Engineer: The target is a transcriptional regulator, or possibly one domain of it, and the site is a mostly helical surface. The binder is an antibody Fv.

Target: MRKDIKTSCQKRLSRIEGQVRGLARMVEEDRYCIDIVTQISAVRAALRRVEEEVLKDHVAHCVEHAIASGDKADQRRKIAELMAVVGRAER

Starting design: VH: QVQLVQSGAEVKKPGASVKVSCKGSGYTFTDYFMHWVRQAPGQRLEWIGEIYPGFNARKYNQKFKGRVTLTVDISASTAYMELSSLRSEDTAVYYCAREDNGEPGAYSLDIWGQGTLVTVSS VL: DVVMTQSPLSLPVTPGEPASISCRSSQSLLNIFGVNALNWYLQKPGQSPQLLIYGASKRASGVPDRFSGSGSGTDFTLKISRVEAEDVGVYYCMQSVQLPWTFGQGTKVEIK

Backbone model:
């Protein structure tokens, strides 16, 4: 994993941990259940963005490794398959 | 330049209320817990409570529950601490402090306001 | 509540000397993240507290490397390798493993 991507993920995850503590405070306050569920959705969306960043970095690394390989025909087919999977996962 | 700037000193009579403001700048206000801590003369620092502005959710030290209210105005990036039914024992410097969110589980107060002296005298 | 006990409470030092401050907790400060949730703060005369050490041993941004923290569980130490005039003030340990967060009594470091 590239150093800048690792740093970004660590900061996002630390922020998400704070959001989970914030959710715990909402539950302790007996907040309206729909308001709690709304914030749960926000935390899930934040986690999804971290997941996407990790997957994109991994796929980019696989592409770079495959290009440096001597088996170009097979590697190009595998790269195309991986890029299609990444495109669908981002939806 | 992350800063926390607090409102000015206050002199109150017993039984009154005080509301101290803490304006944050240079960072995303809704992403960080804000804590309130006080220091009475000759006493150790004492934790009052915390608020998460992004979800407007809070928790109080049980010692102050019923007398303290923590609120935020997100549009002004400002946190407030209100303490009611003041007693002479409440004479202290009141600080706001931001909790760093860069490392999970570290739970440190990395930026502090300048403090607000609240004097309660009869 | 977690009780935090500092020693010594007063620490006169000669500039250039090392200094050592102890902090003990009534229960373990190791949290579920594997972090010893122990902070050290310095309150210089007339100023608000400033973070020196977090996670028992990590220096906050801008803190000189003459400051070091160590310890785990219930027993922690702050060391200043060579005390300078600007280091005078009151040093506090704080636990952040459970609410309410609690502070030690403070250790006043002063030039003798």
């Amino acid at each position: 994993m590239r150093k800048d991507i690792k740093t970004s993920c660590q900061k996002r995850l630390s922020r998400i941990e704070g959001q989970v503590r914030g959710l715990a405070r909402m539950v302790e306050e007996d907040r309206y259940c729909i308001d709690i569920v709304t914030q749960i959705s926000a935390v899930r969306a934040a986690l999804r963005r971290v997941e996407e960043e990790v997957l994109k970095d991994h796929v980019a690394h696989c592409v770079e490794h495959a290009i440096a390989s001597g088996d170009k025909a097979d590697q190009r087919r595998k790269i195309a398959e991986l890029m299609a999977v990444v495109g669908r996962a981002e939806r | 330049q992350v800063q926390l700037v607090q409102s000015g000193a206050e002199v109150k009579k017993p039984g009154a209320s005080v509301k101290v403001s803490c304006k944050g700048s240079g960072y995303t206000f809704t992403d960080y817990f804000m804590h309130w801590v006080r220091q009475a003369p000759g006493q150790r620092l004492e934790w009052i409570g915390e608020i998460y502005p992004g979800f407007n959710a809070r928790k109080y030290n049980q010692k102050f529950k019923g007398r303290v209210t923590l609120t935020v105005d997100i549009s002004a990036s400002t946190a407030y601490m209100e303490l009611s039914s003041l007693r002479s024992e409440d004479t202290a410097v009141y600080y706001c402090a931001r909790e760093d969110n860069g490392e999970p589980g570290a739970y440190s107060l990395d930026i502090w306001g300048q403090g607000t002296l609240v004097t309660v005298s009869s | 509540d977690v009780v935090m006990t500092q020693s010594p409470l007063s620490l006169p030092v000669t500039p250039g000397e090392p200094a050592s401050i102890s902090c003990r907790s009534s229960q373990s400060l190791l949290n579920i993240f594997g972090v010893n949730a122990l902070n050290w703060y310095l309150q210089k005369p007339g100023q608000s507290p400033q973070l020196l050490i977090y996670g028992a041993s990590k220096r906050a941004s801008g803190v000189p490397d003459r400051f070091s923290g160590s310890g785990s569980g219930t027993d922690f130490t702050l060391k200043i390798s060579r005390v300078e005039a600007e280091d005078v003030g009151v040093y506090y340990c704080m636990q952040s493993v459970q609410l309410p967060w609690t502070f030690g009594q403070g250790t006043k470091v002063e030039i003798k």

Analyst: All structures and effects here come from a predictive model and may not match real binding. Numbering is sequential along each chain. Binder residues are marked HC (heavy chain) or LC (light chain), unmarked residues are the target's, and the parent is the best design so far.

Engineer: Is HC phenylalanine 55 to tryptophan a favourable change?

Analyst: No, it is predicted to be strongly unfavourable. HC Phe55, in CDR-H2, nestles against Gln19, Gly22, Leu23, Met26 and Gln39. The variant has no reliable pose, so I can only infer that the larger ring does not fit.

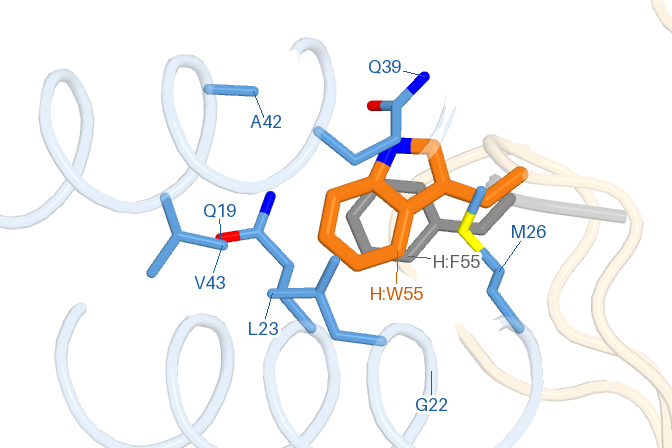
HC phenylalanine 55 (gray) to tryptophan (orange), with target residues including Gln19, Leu23 and Met26 in blue. Throughout, dashed lines are the polar contacts of just the one model drawn; only those that persist from model to model count as bonds in the text.

Engineer: What's the verdict on HC glycine 102 to glutamate?

Analyst: Favourable: predicted binding improves, and this becomes the parent. The CDR-H3 glycine only grazes Ser14, whereas glutamate lies against Lys11 and forms a salt bridge with Arg15. HC Asn101 also gains a backbone hydrogen bond to Arg15. An acid seems to suit this basic patch.

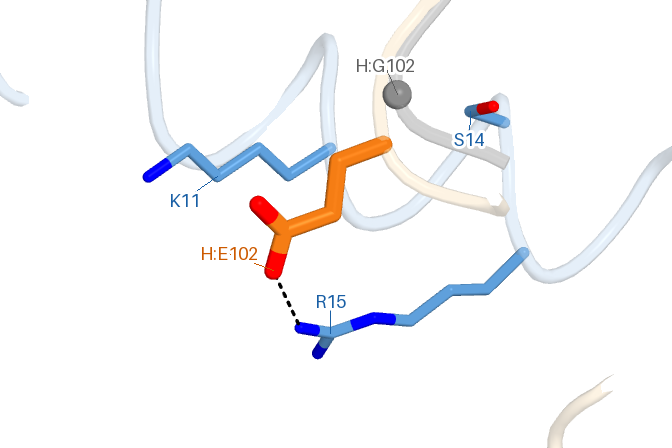
HC glycine 102 to glutamate, with Lys11, Ser14 and Arg15.

Engineer: Would a variant with HC tyrosine 32 to histidine and LC tryptophan 101 to tyrosine improve on the parent?

Analyst: Yes, a predicted improvement, and both edits carry forward. HC position 32 has no stable target contact before or after, while LC Tyr101 just brushes Arg21, where tryptophan makes no lasting contact. HC Tyr52 gains packing against Gly18, and HC Glu50 loses a salt bridge to Arg21. These shifts don't clearly explain the gain, and neither edit can take sole credit.

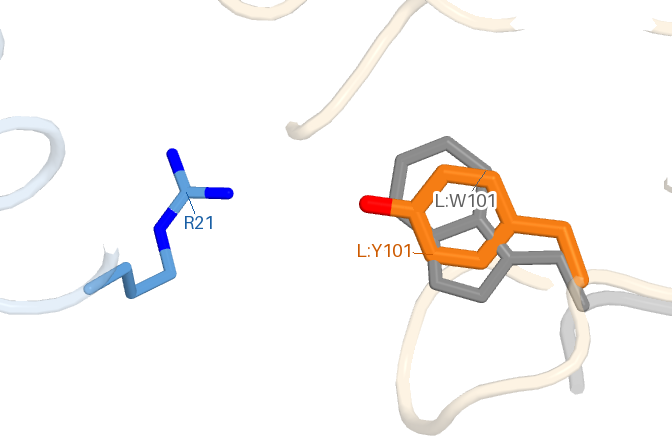
LC tryptophan 101 to tyrosine, with Arg21.

Engineer: Should HC proline 104 to leucine go into affinity maturation?

Analyst: Yes, it boosts modelled binding and joins the parent. Proline rests against Ser14. Leucine keeps that contact, reaches Glu17 and adds a backbone hydrogen bond to Ser14, perhaps because it has the amide hydrogen that proline lacks.

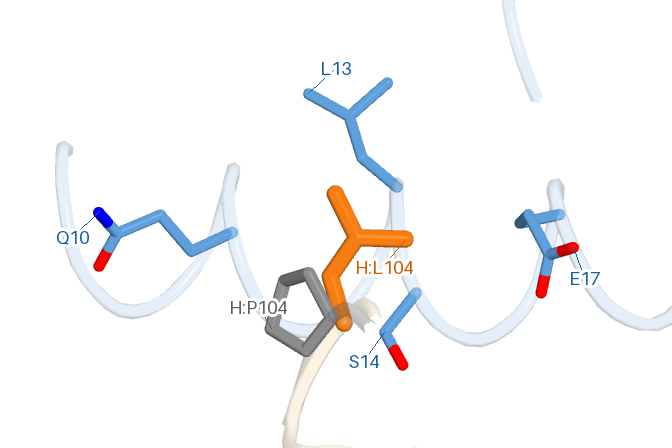
HC proline 104 to leucine, with Leu13, Ser14 and Glu17.

Engineer: Could you say whether HC arginine 58 to aspartate is favourable?

Analyst: It is highly unfavourable in the predictions. The backbone hydrogen bond to Glu29 survives, but the salt bridge with it gives way to neighbouring negative charges, which probably repel. HC Ala57 also loses contact with Met26.

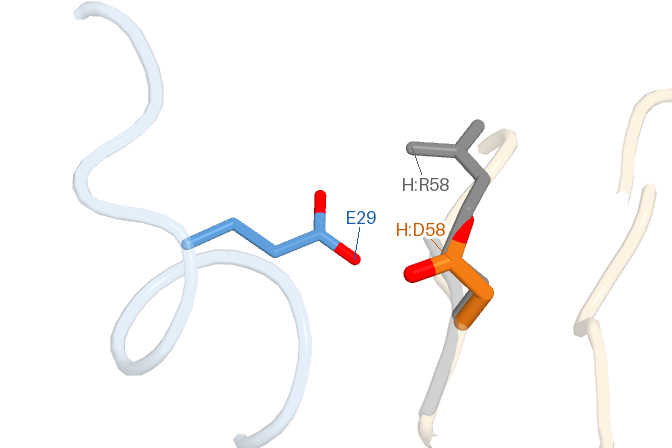
HC arginine 58 to aspartate, with Glu29.

Engineer: What's the verdict on HC alanine 57 to valine with HC asparagine 101 to valine?

Analyst: Unfavourable, with much weaker computed binding. HC Val57 adds Gly22 and Glu29 to alanine's contacts with Arg25 and Met26, while HC Tyr52 loses Gly22. HC Val101 drops the backbone bond to Arg15. Crowding, the lost bond or both could be responsible.

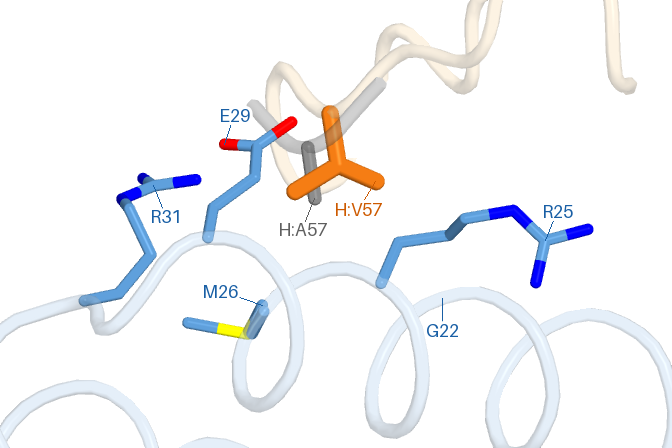
HC alanine 57 to valine, with Gly22, Arg25, Met26 and Glu29.

Engineer: Would HC asparagine 101 to isoleucine alone improve our hit?

Analyst: No, a predicted setback. Isoleucine still lies against Arg15 but loses the backbone bond to it. HC Asp31 gains a salt bridge to Arg15 as HC Glu102 loses its own, and HC Leu104 loses its bond to Ser14. Asparagine may support a loop shape that beta-branched residues disturb.

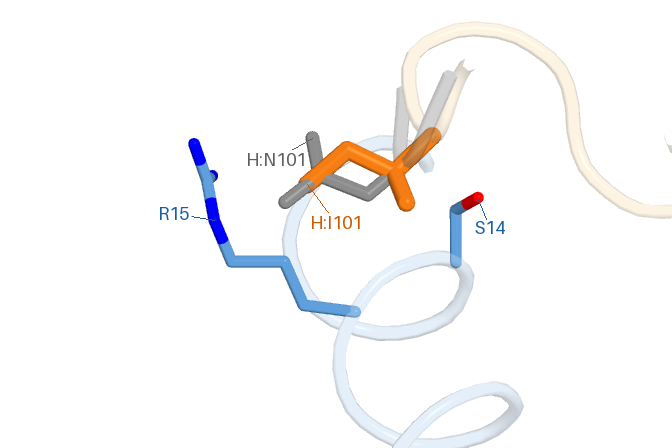
HC asparagine 101 to isoleucine, with Ser14 and Arg15.

Engineer: Does HC tyrosine 52 to asparagine belong in the maturation round?

Analyst: No, it is expected to undermine binding. The ring covers Gly18, Gln19 and Gly22, while asparagine reaches only Gly22. Glycines leave a flat helix surface, which a broad ring probably fills better.

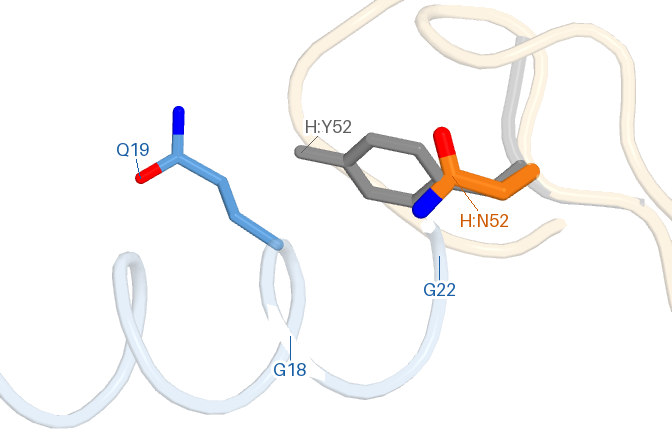
HC tyrosine 52 to asparagine, with Gly18, Gln19 and Gly22.

Engineer: Is HC arginine 58 to tyrosine favourable?

Analyst: No, predicted binding weakens. Tyrosine leans on Glu29 and keeps the backbone bond, but the salt bridge goes, and HC Ala57 trades Met26 for Gly22. Alongside the aspartate result, this suggests that positive beats neutral here, and neutral beats negative.

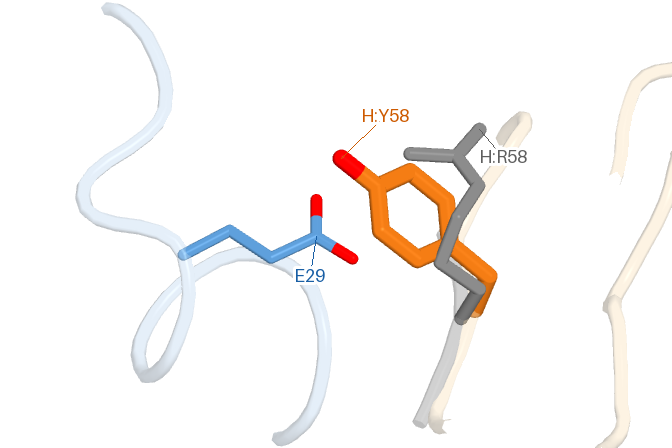
HC arginine 58 to tyrosine, with Glu29.

Engineer: What's the verdict on returning HC glutamate 102 to glycine?

Analyst: Unfavourable, with weaker modelled binding. In this parent, glutamate pairs with both Lys11 and Arg15. Glycine merely skims Lys11 and Ser14, and HC Asn101 loses its hold on Arg15, reinforcing the case for the acid.

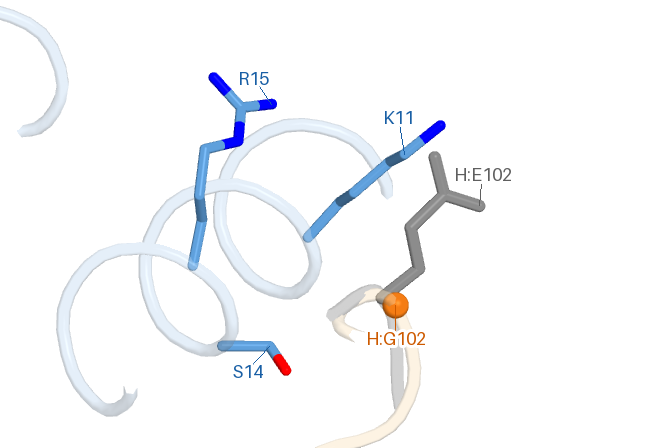
HC glutamate 102 to glycine, with Lys11, Ser14 and Arg15.

Engineer: Would swapping the parent for the HC phenylalanine 33 to tyrosine variant help?

Analyst: No, a computed setback. This CDR-H1 ring stays against Gly18 and Arg21, and the hydroxyl adds hydrogen bonds to the backbone of Gly18 and Gly22. However, HC Tyr52 loses both glycines, and HC Ala57 shifts from Met26 to Gly22. The new bonds apparently don't repay the disturbed packing.

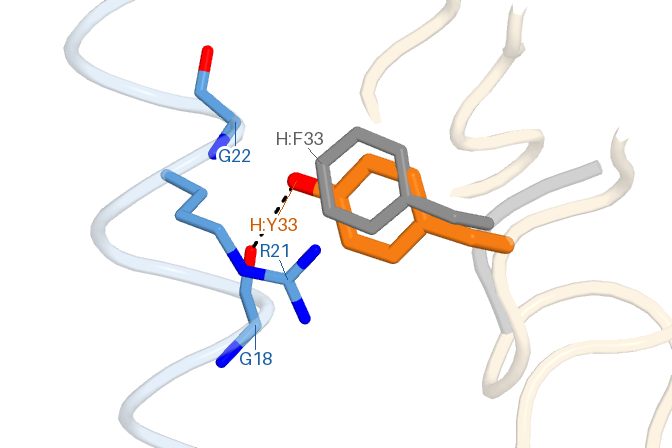
HC phenylalanine 33 to tyrosine, with Gly18, Arg21 and Gly22.

Engineer: Should HC glutamate 50 to glycine go into maturation?

Analyst: No, predicted binding falls sharply. Glutamate forms a salt bridge with Arg25, and glycine makes no lasting contact. That may leave Arg25's charge unbalanced beside the positive HC Lys59.

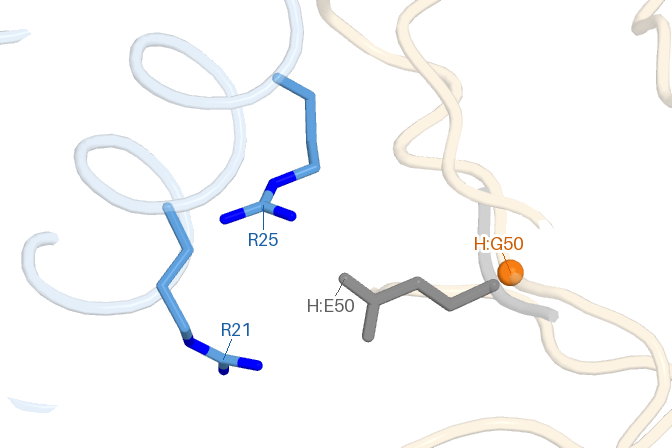
HC glutamate 50 to glycine, with Arg21 and Arg25.

Engineer: Is HC leucine 104 to isoleucine a favourable change?

Analyst: It is predicted to be neutral, so leucine stays. Both isomers touch Ser14 and Glu17 and make the backbone bond to Ser14, so the branching seems to matter little here.

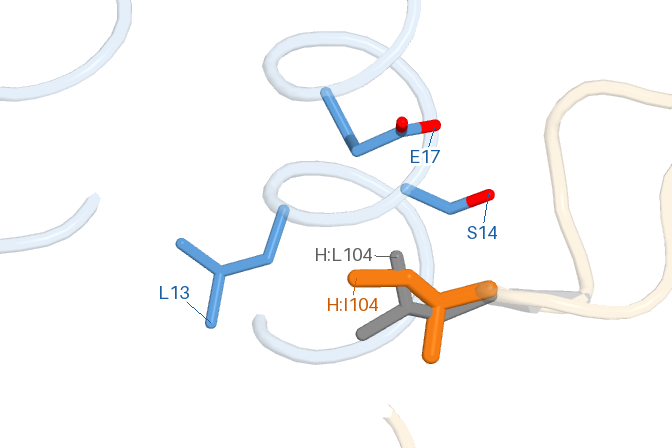
HC leucine 104 to isoleucine, with Leu13, Ser14 and Glu17.

Engineer: And the verdict on HC alanine 57 to tyrosine?

Analyst: Unfavourable, with far weaker binding expected. Alanine tucks against Arg25 and Met26, while the variant cannot be placed with confidence. The space is probably too tight for a ring.

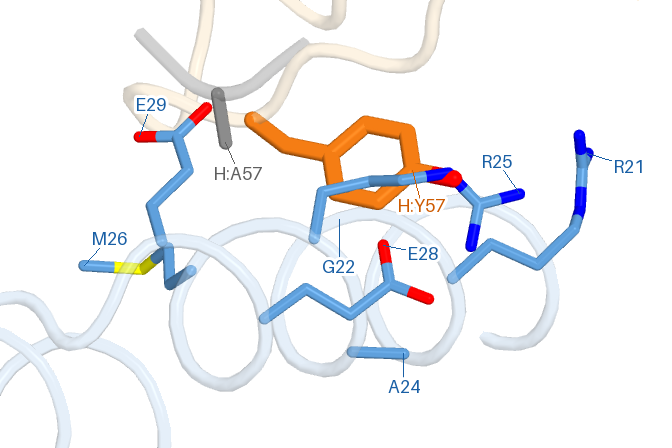
HC alanine 57 to tyrosine, overlaid on the parent's pose, with Gly22, Arg25, Met26 and Glu29.

Engineer: Would HC asparagine 56 to aspartate improve on the parent?

Analyst: No, the prediction is a lateral change, and asparagine stays. Either residue makes a backbone hydrogen bond to Arg31, and the added charge finds no salt bridge.

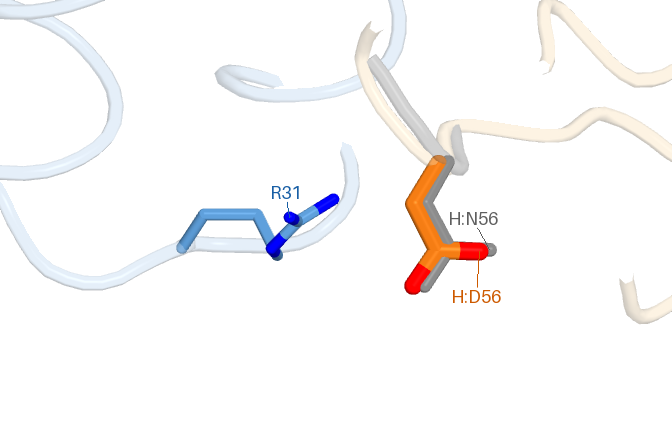
HC asparagine 56 to aspartate, with Arg31.

Engineer: Should the maturation round include HC phenylalanine 55 to valine?

Analyst: No, it lowers computed binding. Valine retains Gly22, Met26, Gln39 and the backbone bond to Arg31, but loses Gln19 and Leu23. Phenylalanine seems to fit a space that valine underfills and tryptophan overfills.

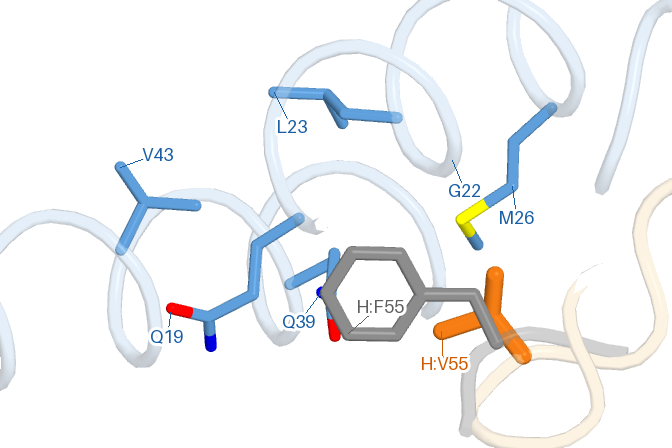
HC phenylalanine 55 to valine, with Gln19, Leu23, Met26 and Gln39.

Engineer: Is HC glutamate 102 to aspartate with HC leucine 104 to tryptophan favourable?

Analyst: No, modelled binding is much worse. The shorter acid touches Lys11 but loses both salt bridges. Tryptophan trades Glu17 for Leu13 and loses the bond to Ser14, and HC Asn101's backbone bond to Arg15 goes too. Lost reach and added bulk are both plausible causes, and this variant cannot separate them.

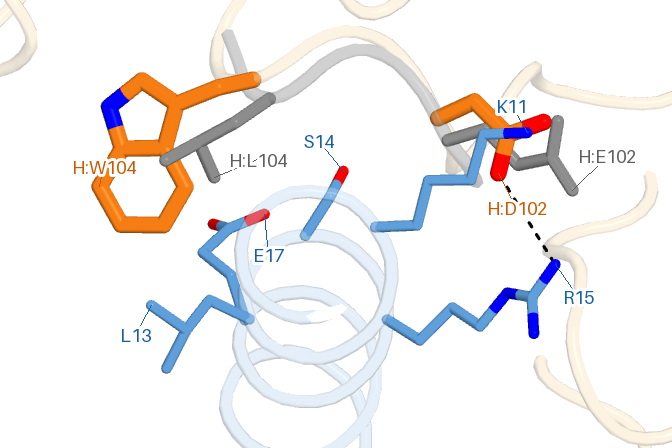
HC glutamate 102 to aspartate and HC leucine 104 to tryptophan, with Lys11, Leu13, Ser14, Arg15 and Glu17.

Engineer: Which design is best overall?

Analyst: The one carrying HC His32, HC Glu102, HC Leu104 and LC Tyr101. It is predicted to be far better than the start, with moderate confidence in its interface.

Final design: VH: QVQLVQSGAEVKKPGASVKVSCKGSGYTFTDHFMHWVRQAPGQRLEWIGEIYPGFNARKYNQKFKGRVTLTVDISASTAYMELSSLRSEDTAVYYCAREDNEELGAYSLDIWGQGTLVTVSS VL: DVVMTQSPLSLPVTPGEPASISCRSSQSLLNIFGVNALNWYLQKPGQSPQLLIYGASKRASGVPDRFSGSGSGTDFTLKISRVEAEDVGVYYCMQSVQLPYTFGQGTKVEIK

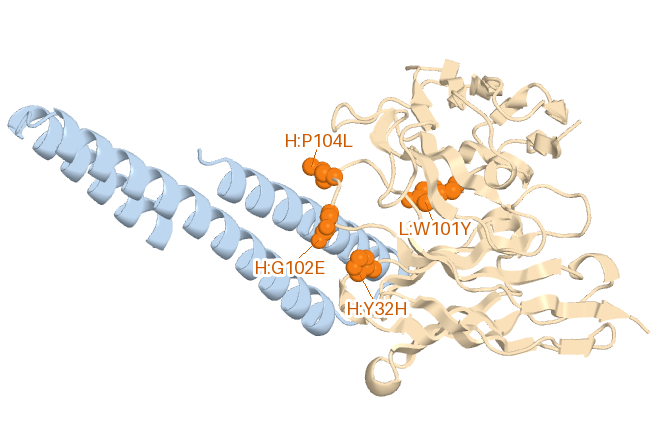
The final complex, with the target pale blue, the binder pale orange and side chains that differ from the start as orange spheres.

Engineer: What does this target want from a binder?

Analyst: The predictions favour an interface led by the heavy chain, with closely fitted packing amid complementary charges. HC Phe33, HC Tyr52 and HC Phe55 lay rings over the surface around Gly18 and Gly22, and HC position 57 seems best kept small. The edits support pairing HC Glu50 with Arg25, HC Arg58 with Glu29, and HC Glu102 with Lys11 and Arg15. CDR-H3 does best with HC Asn101 and with leucine or isoleucine at HC position 104. HC Lys59, HC Glu99, HC Tyr107 and LC Phe33 also make contact but are untested.

The predictions argue against removing or reversing those paired charges, resizing the central rings, and adding hydrogen bonds at the expense of neighbouring packing.